# Refining an antibody against HU-beta

The target is the bacterial DNA-binding protein HU-beta: MTKTELVDNIAEKTGLTKKDSKQAVDAFLEVITDTLKSEATKDADERDKVQLIGFGSFEVRDRSARTGRNPQTGEELQIPARKVPAFKSGKGLKDAVNGDK

The starting antibody Fv, with its heavy chain (HC) and light chain (LC) each numbered sequentially, is: VH: EVQLQESGPSLVKPSQTLSLTCSVTGDSITNGHWSWIRKFPGNKLEYMGYILNSGNTYYHPSLKSRISITRDTSKNQHYLQLSSVTTEDTATYYCANNSLDYWGEGTLVTVSA VL: DIVLTQSPATLSVTPGDSVSLSCRASQSVDLFLHWYQQKSHESPRLLIKYASKLVSGIPSRFSGSGSGTDFTLSINSVETEDFGMYFCQQDFDELRTFGGGTKLEIK

This is the structural model for those sequences.
Amino acid sequence: MTKTELVDNIAEKTGLTKKDSKQAVDAFLEVITDTLKSEATKDADERDKVQLIGFGSFEVRDRSARTGRNPQTGEELQIPARKVPAFKSGKGLKDAVNGDK
Amino acid sequence: EVQLQESGPSLVKPSQTLSLTCSVTGDSITNGHWSWIRKFPGNKLEYMGYILNSGNTYYHPSLKSRISITRDTSKNQHYLQLSSVTTEDTATYYCANNSLDYWGEGTLVTVSA
Amino acid sequence: DIVLTQSPATLSVTPGDSVSLSCRASQSVDLFLHWYQQKSHESPRLLIKYASKLVSGIPSRFSGSGSGTDFTLSINSVETEDFGMYFCQQDFDELRTFGGGTKLEIK
Repeated sequence: MTKTELVDNIAEKTGLTKKDSKQAVDAFLEVITDTLKSEATKDADERDKVQLIGFGSFEVRDRSARTGRNPQTGEELQIPARKVPAFKSGKGLKDAVNGDK
Repeated sequence: EVQLQESGPSLVKPSQTLSLTCSVTGDSITNGHWSWIRKFPGNKLEYMGYILNSGNTYYHPSLKSRISITRDTSKNQHYLQLSSVTTEDTATYYCANNSLDYWGEGTLVTVSA
Repeated sequence: DIVLTQSPATLSVTPGDSVSLSCRASQSVDLFLHWYQQKSHESPRLLIKYASKLVSGIPSRFSGSGSGTDFTLSINSVETEDFGMYFCQQDFDELRTFGGGTKLEIK
């Protein structure tokens, strides 16, 4: 399912125009992105999540720096620490995927 | 498979009301949104309006004072009424689902004295 | 109203030619631009949804491209059954509109 198809389905479910549905979907994504961008500037223990009760949450996680080796040369290389956006599914979504509602 | 069929008079006099019926088979009209389109002489298409599954309607502004789209869910039909017609309303009238992938055969309506 | 302007108004071609039909919107319709074929004495037939998605059962010689305001329908190697009218249609805003059409005719 593409974003365009998602917008079309939302318009059908809500009775909104596709223009308004697109604006809503775009705003939803933008708010999540901006929130995670802001939370990424905080230490991990101070970060909040975007929680959607019954569905899941969006959060920023840390991935630690580590040392690896170049498989062609055998030379040691450094893999830097990074921050990753993540989605954690909630019980309602997990149950729905398994046929529970 | 969804099928649509237009019905109504082929000749209407000026100043009268054009009334058309769209009969839908293969699905309930409450499960979808339904449209009326017309094709003028000269191959011009006009999207006249539509009715949502909620019963809410939307109309082309040039027709808003003259058009009514209604439905009867017990008969699985939706209807077009266009009042105060003129010869400029002569066209082939189509009903369709809102995504326009299922169309009726169309019915030619001539407005003539 | 979002006005859709189709060009050219008429294309005269020989079977086997490849052609492109233009549709320009007066305002952005994002990807909510669809292409229809209408042959004589038939109802319109949907070819392309969302600017570029080929509808099931439509020959692969048809393709669409574009977004926003500028859209193109392409037919690679026109066949005799392809002659007729072609319309673009937008359903992005509350008022849904059709283009004026392009007639594809045999030379």

Every structure and effect described here is a computed prediction, not a measurement.

## 1. HC S99R and LC Y50D

What happens to affinity when HC S99R and LC Y50D are introduced? Predicted affinity rises.

HC Ser99, in CDR-H3, has no lasting contact with the target. Arginine reaches an acidic helix face, forming salt bridges with target Asp8 and Glu12 and a hydrogen bond to Asn9. In CDR-L2, Asp50 gives up tyrosine's contact with target Asp8 but stays against Thr4. LC Asp30 also gains a salt bridge to target Lys22. The arginine is the likeliest source of the gain, though it isn't tested alone. Both substitutions carry forward.

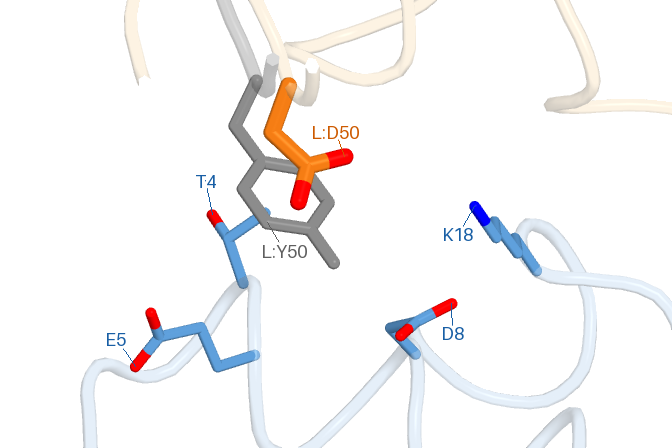
LC Y50D near target Thr4, Glu5, Asp8 and Lys18, with the old side chain in gray, the new one in orange and target residues in blue. Each close-up shows one of several predicted models, with close polar atoms joined by dashes; a bond that most other predictions lack is treated as absent in the text.

## 2. HC L52V and LC D91S

Is HC L52V with LC D91S an upgrade? No, it is predicted to be a large downgrade.

In the best design so far, HC Leu52 rests against target Gly15, and LC Asp91, in CDR-L3, forms a salt bridge with target Lys18. The variant can't be placed reliably on the target, so its contacts are unknown. Losing the charge that pairs with Lys18 is a plausible cause, but the shorter valine could also matter.

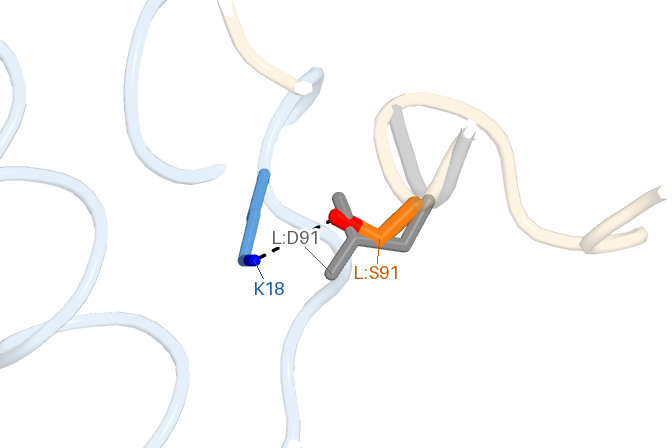
LC D91S beside target Lys18.

## 3. HC G32Q, H33N and N56S with LC F92W

Would a variant with HC G32Q, H33N and N56S plus LC F92W be a stronger or weaker candidate? Neither; it seems about equivalent in the prediction.

HC Asn33 keeps histidine's hydrogen bond to the backbone of target Glu12 and adds one to its side chain. LC Trp92 extends phenylalanine's contact with target Lys18 and Lys19 to Lys22. HC Gln32 and Ser56 make no lasting contact. Meanwhile, HC Arg99 loses its salt bridge to Glu12 and LC Leu31 leaves target Thr4, so gains and losses may cancel. Nothing carries forward.

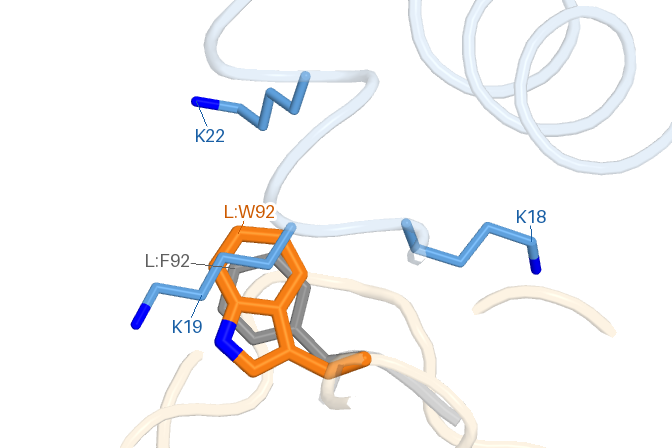
LC F92W with target Lys18, Lys19 and Lys22.

## 4. HC R99L and LC D30E

Where does HC R99L with LC D30E stand against the best design so far? Behind it in predicted binding.

LC Glu30 preserves aspartate's salt bridge to target Lys22. HC Leu99 still touches target Glu12, but it cannot reproduce arginine's salt bridges or its hydrogen bond to Asn9. LC Asp50 also ends up near the like-charged target Asp8. The missing positive charge probably explains the drop.

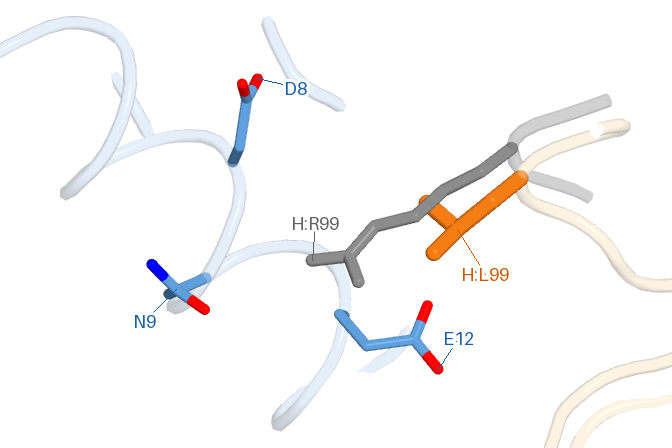
HC R99L facing target Asp8, Asn9 and Glu12.

## 5. HC H33K and R99Y

How does affinity respond to HC H33K and R99Y? It is predicted to fall.

HC Tyr99 hydrogen-bonds to target Asp8 and Glu12, replacing arginine's salt bridges with neutral interactions. HC Lys33 loses histidine's hold on Glu12, and LC Asp30 loses its salt bridge to target Lys22. Moving the positive charge to position 33 apparently doesn't make up for removing it from 99.

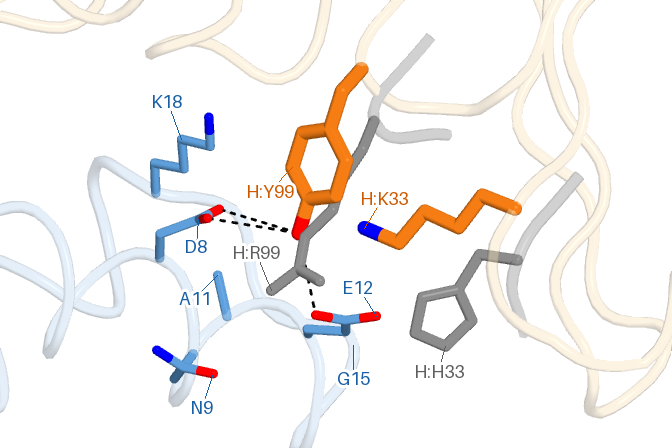
HC R99Y and H33K around target Asp8, Asn9, Glu12 and Gly15.

## 6. HC N98K with LC F92W, E94H and R96F

Is HC N98K with LC F92W, E94H and R96F an upgrade? Yes, a predicted upgrade.

LC Trp92 again reaches target Lys22, and its backbone now hydrogen-bonds to that of Lys18 as well as Lys19. Neighboring LC Asp93 gains a salt bridge to Lys19. LC His94 sits against target Thr17 as glutamate did, and position 96 has no lasting contact either way. HC Lys98 grazes target Ala11 and Glu12, which asparagine didn't engage.

A better-seated CDR-L3 may be the reason, but no single substitution can take the credit. All four carry forward.

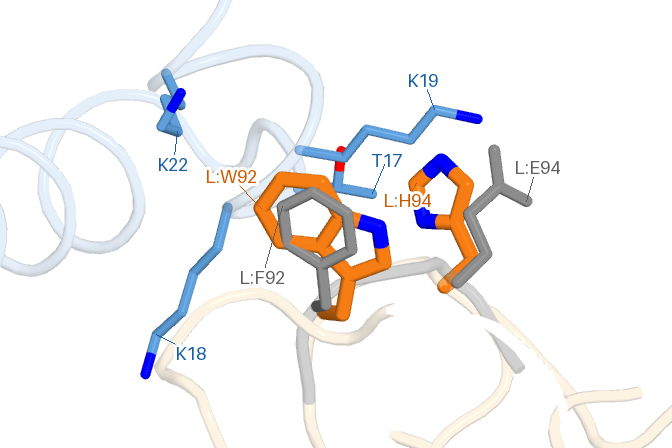
LC F92W and E94H along target Thr17, Lys18, Lys19 and Lys22.

## 7. LC D91E and D93N

Would LC D91E with D93N make a stronger or weaker candidate? Weaker, the prediction suggests.

LC Glu91 keeps the salt bridge to target Lys18, while neutral Asn93 loses the one to Lys19 and only brushes Thr17. LC Trp92 also loses its backbone bond to Lys18, and HC Arg99 its salt bridge to target Asp8. The missing charge at 93 could be responsible, as could a shift caused by the longer side chain at 91.

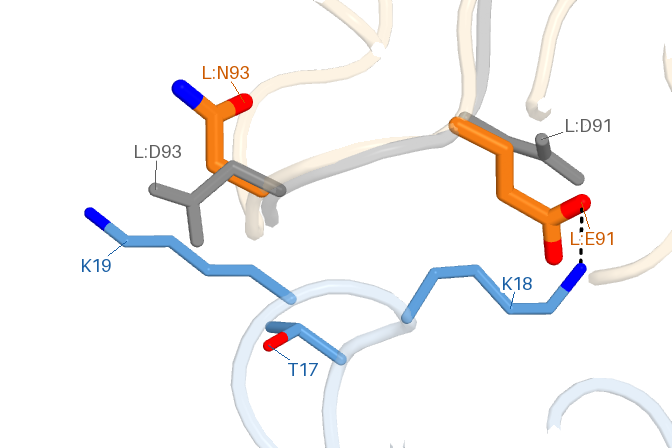
LC D91E and D93N near target Thr17, Lys18 and Lys19.

## 8. LC D30S and D93Y

How does LC D30S with D93Y compare with the best design so far? It is predicted to fall far behind.

LC Asp30 lies against target Lys22, and LC Asp93 pairs with target Lys19. Replacing both strips negative charge from the surface facing these lysines, which may account for the loss. No dependable binding arrangement emerges, so we can't say what the new side chains do.

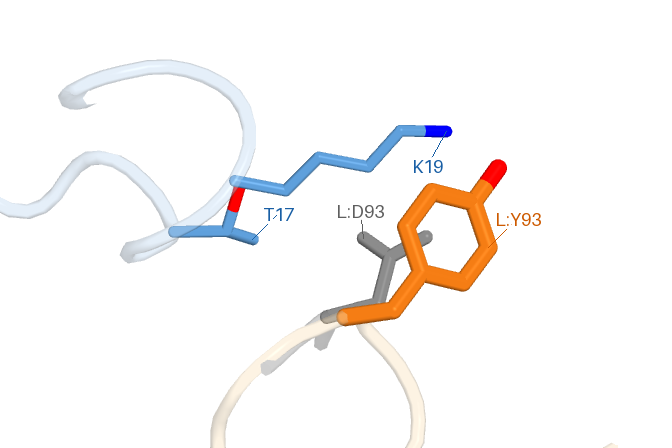
LC D93Y near target Thr17 and Lys19.

## 9. HC L52I and K98Y

What do HC L52I and K98Y do to affinity? Predicted affinity falls.

HC Ile52 touches target Gly15 just as leucine does. HC Tyr98 swaps lysine's glancing contact with target Ala11 and Glu12 for a hydrogen bond to the backbone of Leu16. The contacts don't explain the decline, though removing a positive charge near Glu12 may contribute.

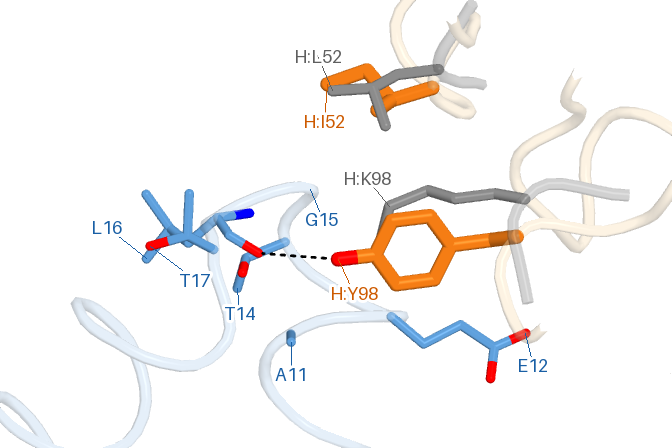
HC K98Y and L52I around target Ala11, Glu12, Gly15 and Leu16.

## 10. HC K98Y and LC L31Y

Is HC K98Y an upgrade when paired with LC L31Y? No, the pair is a predicted downgrade.

HC Tyr98 again bonds to the backbone of target Leu16, while LC Tyr31 only skims target Thr4, where leucine sat snugly. HC His33 picks up a contact with target Gly15, and HC Arg99 a bond to the backbone of Asp8, yet the design still slips. K98Y is shared with design 9, which casts suspicion on it without isolating it.

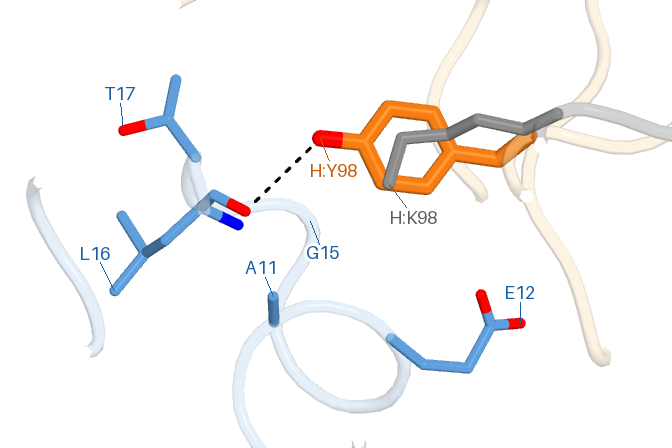
HC K98Y near target Ala11, Glu12, Gly15 and Leu16.

## 11. HC H33N and LC L95P

Would HC H33N with LC L95P be a stronger or weaker candidate? Stronger, going by the prediction.

In CDR-H1, Asn33 hydrogen-bonds to both the backbone and side chain of target Glu12, whereas histidine bonds only to the backbone. HC Lys98 now forms a salt bridge with Glu12 too. LC Asp93 settles against target Lys19, though LC Leu31 leaves Thr4.

LC position 95 makes no lasting contact before or after, but proline may stiffen CDR-L3. Since H33N also appeared in the level design 3, any benefit from it may depend on its surroundings. Both substitutions carry forward.

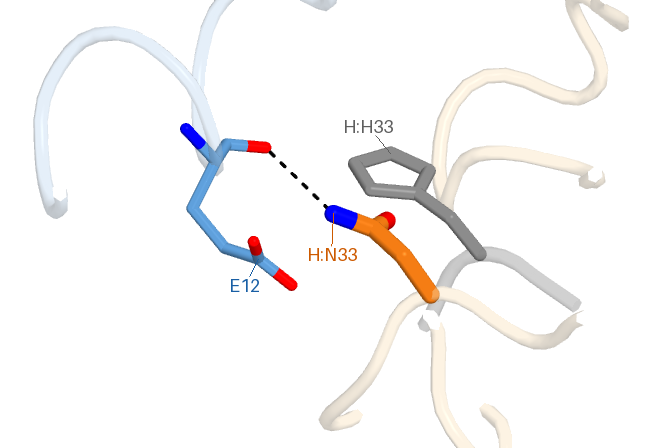
HC H33N beside target Glu12.

## 12. HC N33K and LC F32Q

Where does HC N33K with LC F32Q stand against the best design so far? Far behind in predicted binding.

LC Phe32, in CDR-L1, lays its ring against target Thr4, Val7 and Lys18. Glutamine hydrogen-bonds to Lys18 but abandons the other two. HC Lys33 trades asparagine's hydrogen bonds to target Glu12 for a salt bridge. LC Asp50 also leaves Thr4, and HC Arg99 loses its bond to target Asn9. The new polar contacts seem a poor exchange for the lost nonpolar packing and hydrogen bonds.

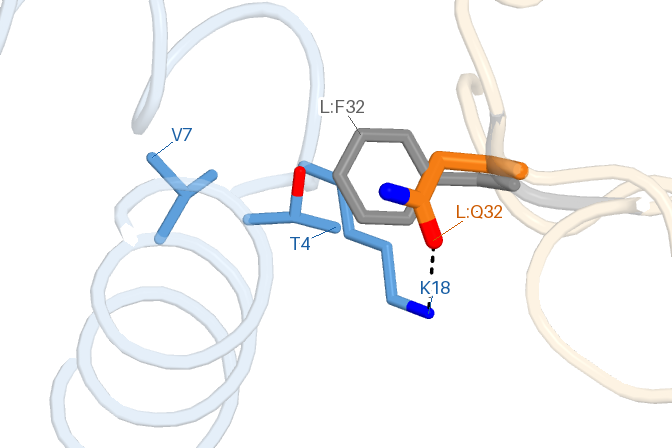
LC F32Q with target Thr4, Val7 and Lys18.

## 13. HC K98P and LC D91E

What happens to affinity with HC K98P and LC D91E? It is predicted to fall sharply.

HC Pro98 cannot keep lysine's salt bridge to target Glu12. HC Asn33 loses its bonds to Glu12 too, HC Arg99 loses its salt bridge to target Asp8, and LC Asp50 now lies near that like charge. Proline may be distorting CDR-H3. LC Glu91 still pairs with target Lys18 but no longer nestles against it, so it could share the blame.

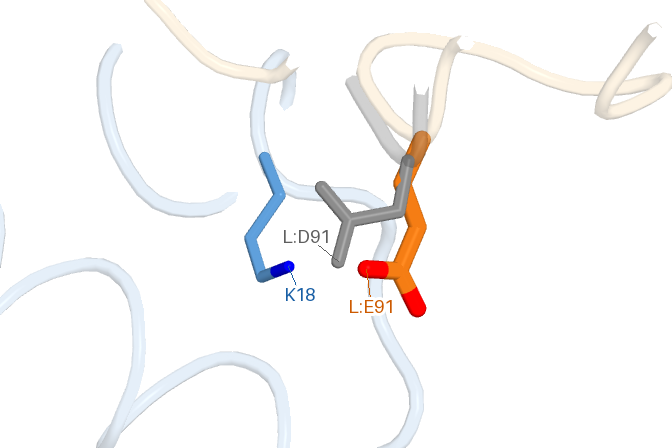
LC D91E beside target Lys18.

## 14. HC R99P and LC D91Y

Is HC R99P with LC D91Y an upgrade? No, the prediction is a steep downgrade.

HC Pro99 and LC Tyr91 still touch target Glu12 and Lys18, respectively, but the salt bridges at both positions are gone, as is the hydrogen bond to target Asn9. LC Asp50 again sits close to target Asp8. Touching these charged residues appears to be no substitute for complementing their charge.

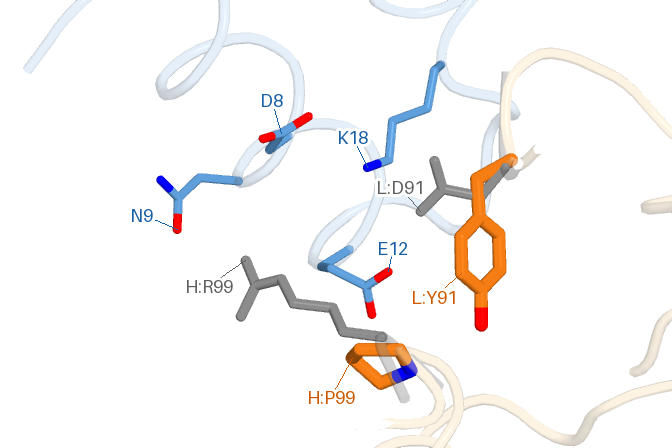
HC R99P and LC D91Y with target Asp8, Asn9, Glu12 and Lys18.

## 15. HC L52I and LC D91L

Would HC L52I with LC D91L be a stronger or weaker candidate? Weaker, as modelled.

HC Ile52 preserves the contact with target Gly15. LC Leu91 has no charge to offer target Lys18 and hardly reaches it. The light chain loosens elsewhere too: Asp30, Phe32 and Asp50 lose touch with target Lys22, Val7 and Thr4, respectively. Asp91 may help position its neighbors, although L52I has now appeared in two weaker designs and can't be cleared.

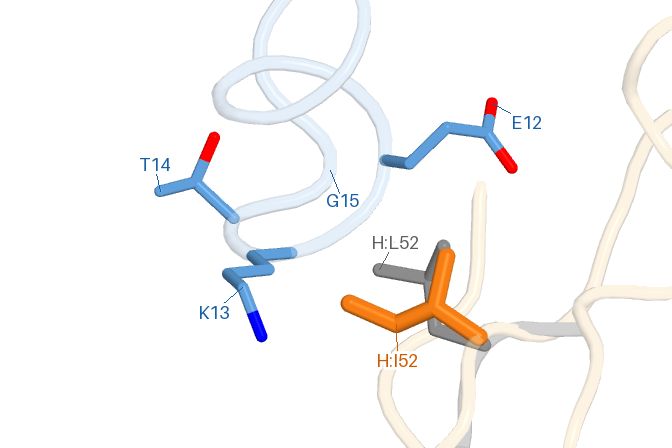
HC L52I near target Glu12, Lys13, Thr14 and Gly15.

## 16. HC L52N and R99K with LC D30L and D50G

How does HC L52N and R99K with LC D30L and D50G compare with the best design so far? It is predicted to trail by a wide margin.

HC Lys99 keeps the positive charge and touches target Glu12, yet makes none of arginine's polar contacts, suggesting that the broad guanidinium group matters. HC Asn52 only grazes target Thr14 and Gly15. LC Gly50 loses target Thr4, while LC Leu30 stays against Lys22.

HC Asn53 and Lys98 find new bonds to the target backbone, but HC Asn33 and Lys98 release the Glu12 side chain, and LC Phe32 leaves Val7. With so much rearranged, no single cause stands out.

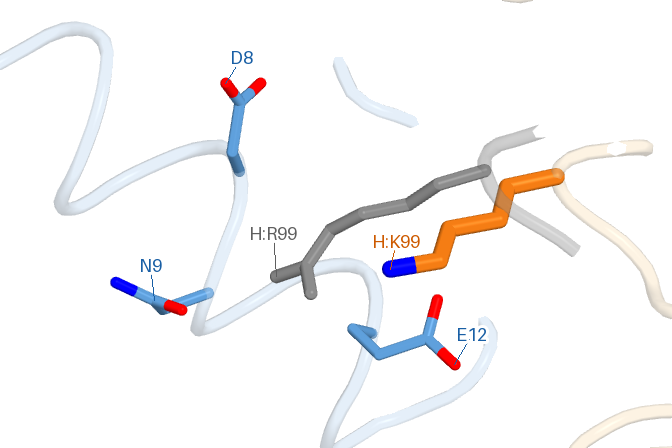
HC R99K facing target Asp8, Asn9 and Glu12.

## 17. HC Y50H and LC D30E

What happens to affinity when HC Y50H and LC D30E are introduced? Predicted affinity holds about steady.

HC His50 loses tyrosine's hydrogen bond to the backbone of target Gly15. LC Glu30 forms a salt bridge with target Lys22, which aspartate only touches in the best design so far. The two effects may offset each other, or both may be small. Neither substitution is kept.

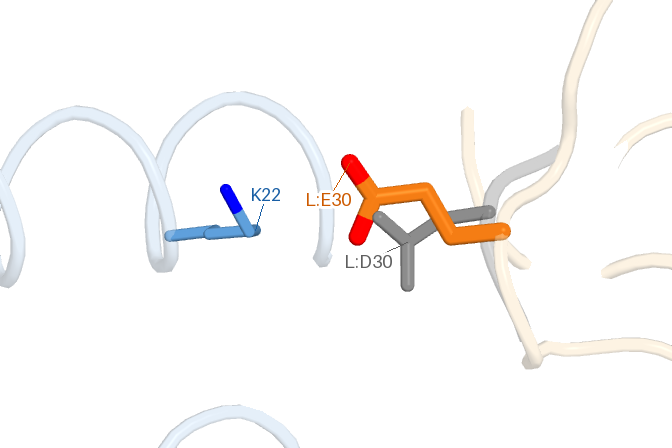
LC D30E beside target Lys22.

## The best design

Design 11 is the best overall. It carries HC H33N, N98K and S99R, and LC Y50D, F92W, E94H, L95P and R96F. It is predicted to bind far better than the starting antibody, though confidence in the modelled interface is only moderate.

Its sequence is: VH: EVQLQESGPSLVKPSQTLSLTCSVTGDSITNGNWSWIRKFPGNKLEYMGYILNSGNTYYHPSLKSRISITRDTSKNQHYLQLSSVTTEDTATYYCANKRLDYWGEGTLVTVSA VL: DIVLTQSPATLSVTPGDSVSLSCRASQSVDLFLHWYQQKSHESPRLLIKDASKLVSGIPSRFSGSGSGTDFTLSINSVETEDFGMYFCQQDWDHPFTFGGGTKLEIK

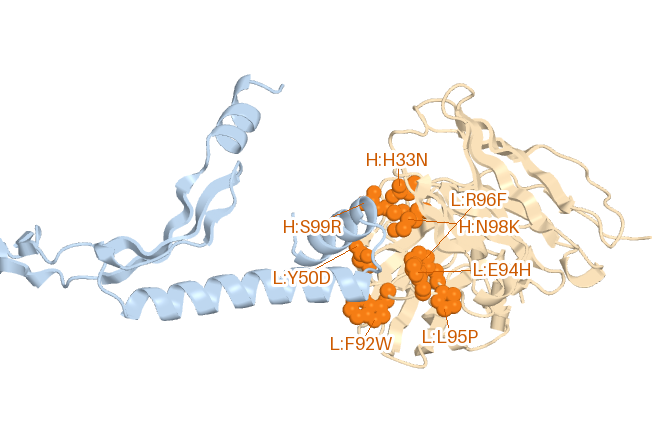
The final complex, with the target in pale blue, the antibody in pale orange and side chains that differ from the start as orange spheres.

## What HU-beta wants from a binder

The predictions favor matching two oppositely charged patches. For target Asp8, Asn9 and Glu12, they favor arginine at HC 99, supported by lysine at HC 98 and a hydrogen-bonding asparagine at HC 33. Nearby, LC Lys53 pairs with target Glu5. For target Lys18 and Lys19, they favor aspartates at LC 91 and 93, while either acidic residue seems acceptable at LC 30, opposite Lys22.

Nonpolar contacts complete the fit: phenylalanine at LC 32 against target Thr4 and Val7, tryptophan at LC 92 along the lysines with its backbone bonded to theirs, and leucine at HC 52 against Gly15.

The predictions disfavor designs that neutralize these charge pairs, replace the LC 32 ring with a polar side chain, put lysine at HC 33 or put proline at HC 98 or 99. Even keeping the charge, as with lysine at HC 99 or glutamate at LC 91, goes with weaker predicted binding. Since every substitution was tested alongside others, these preferences remain inferences.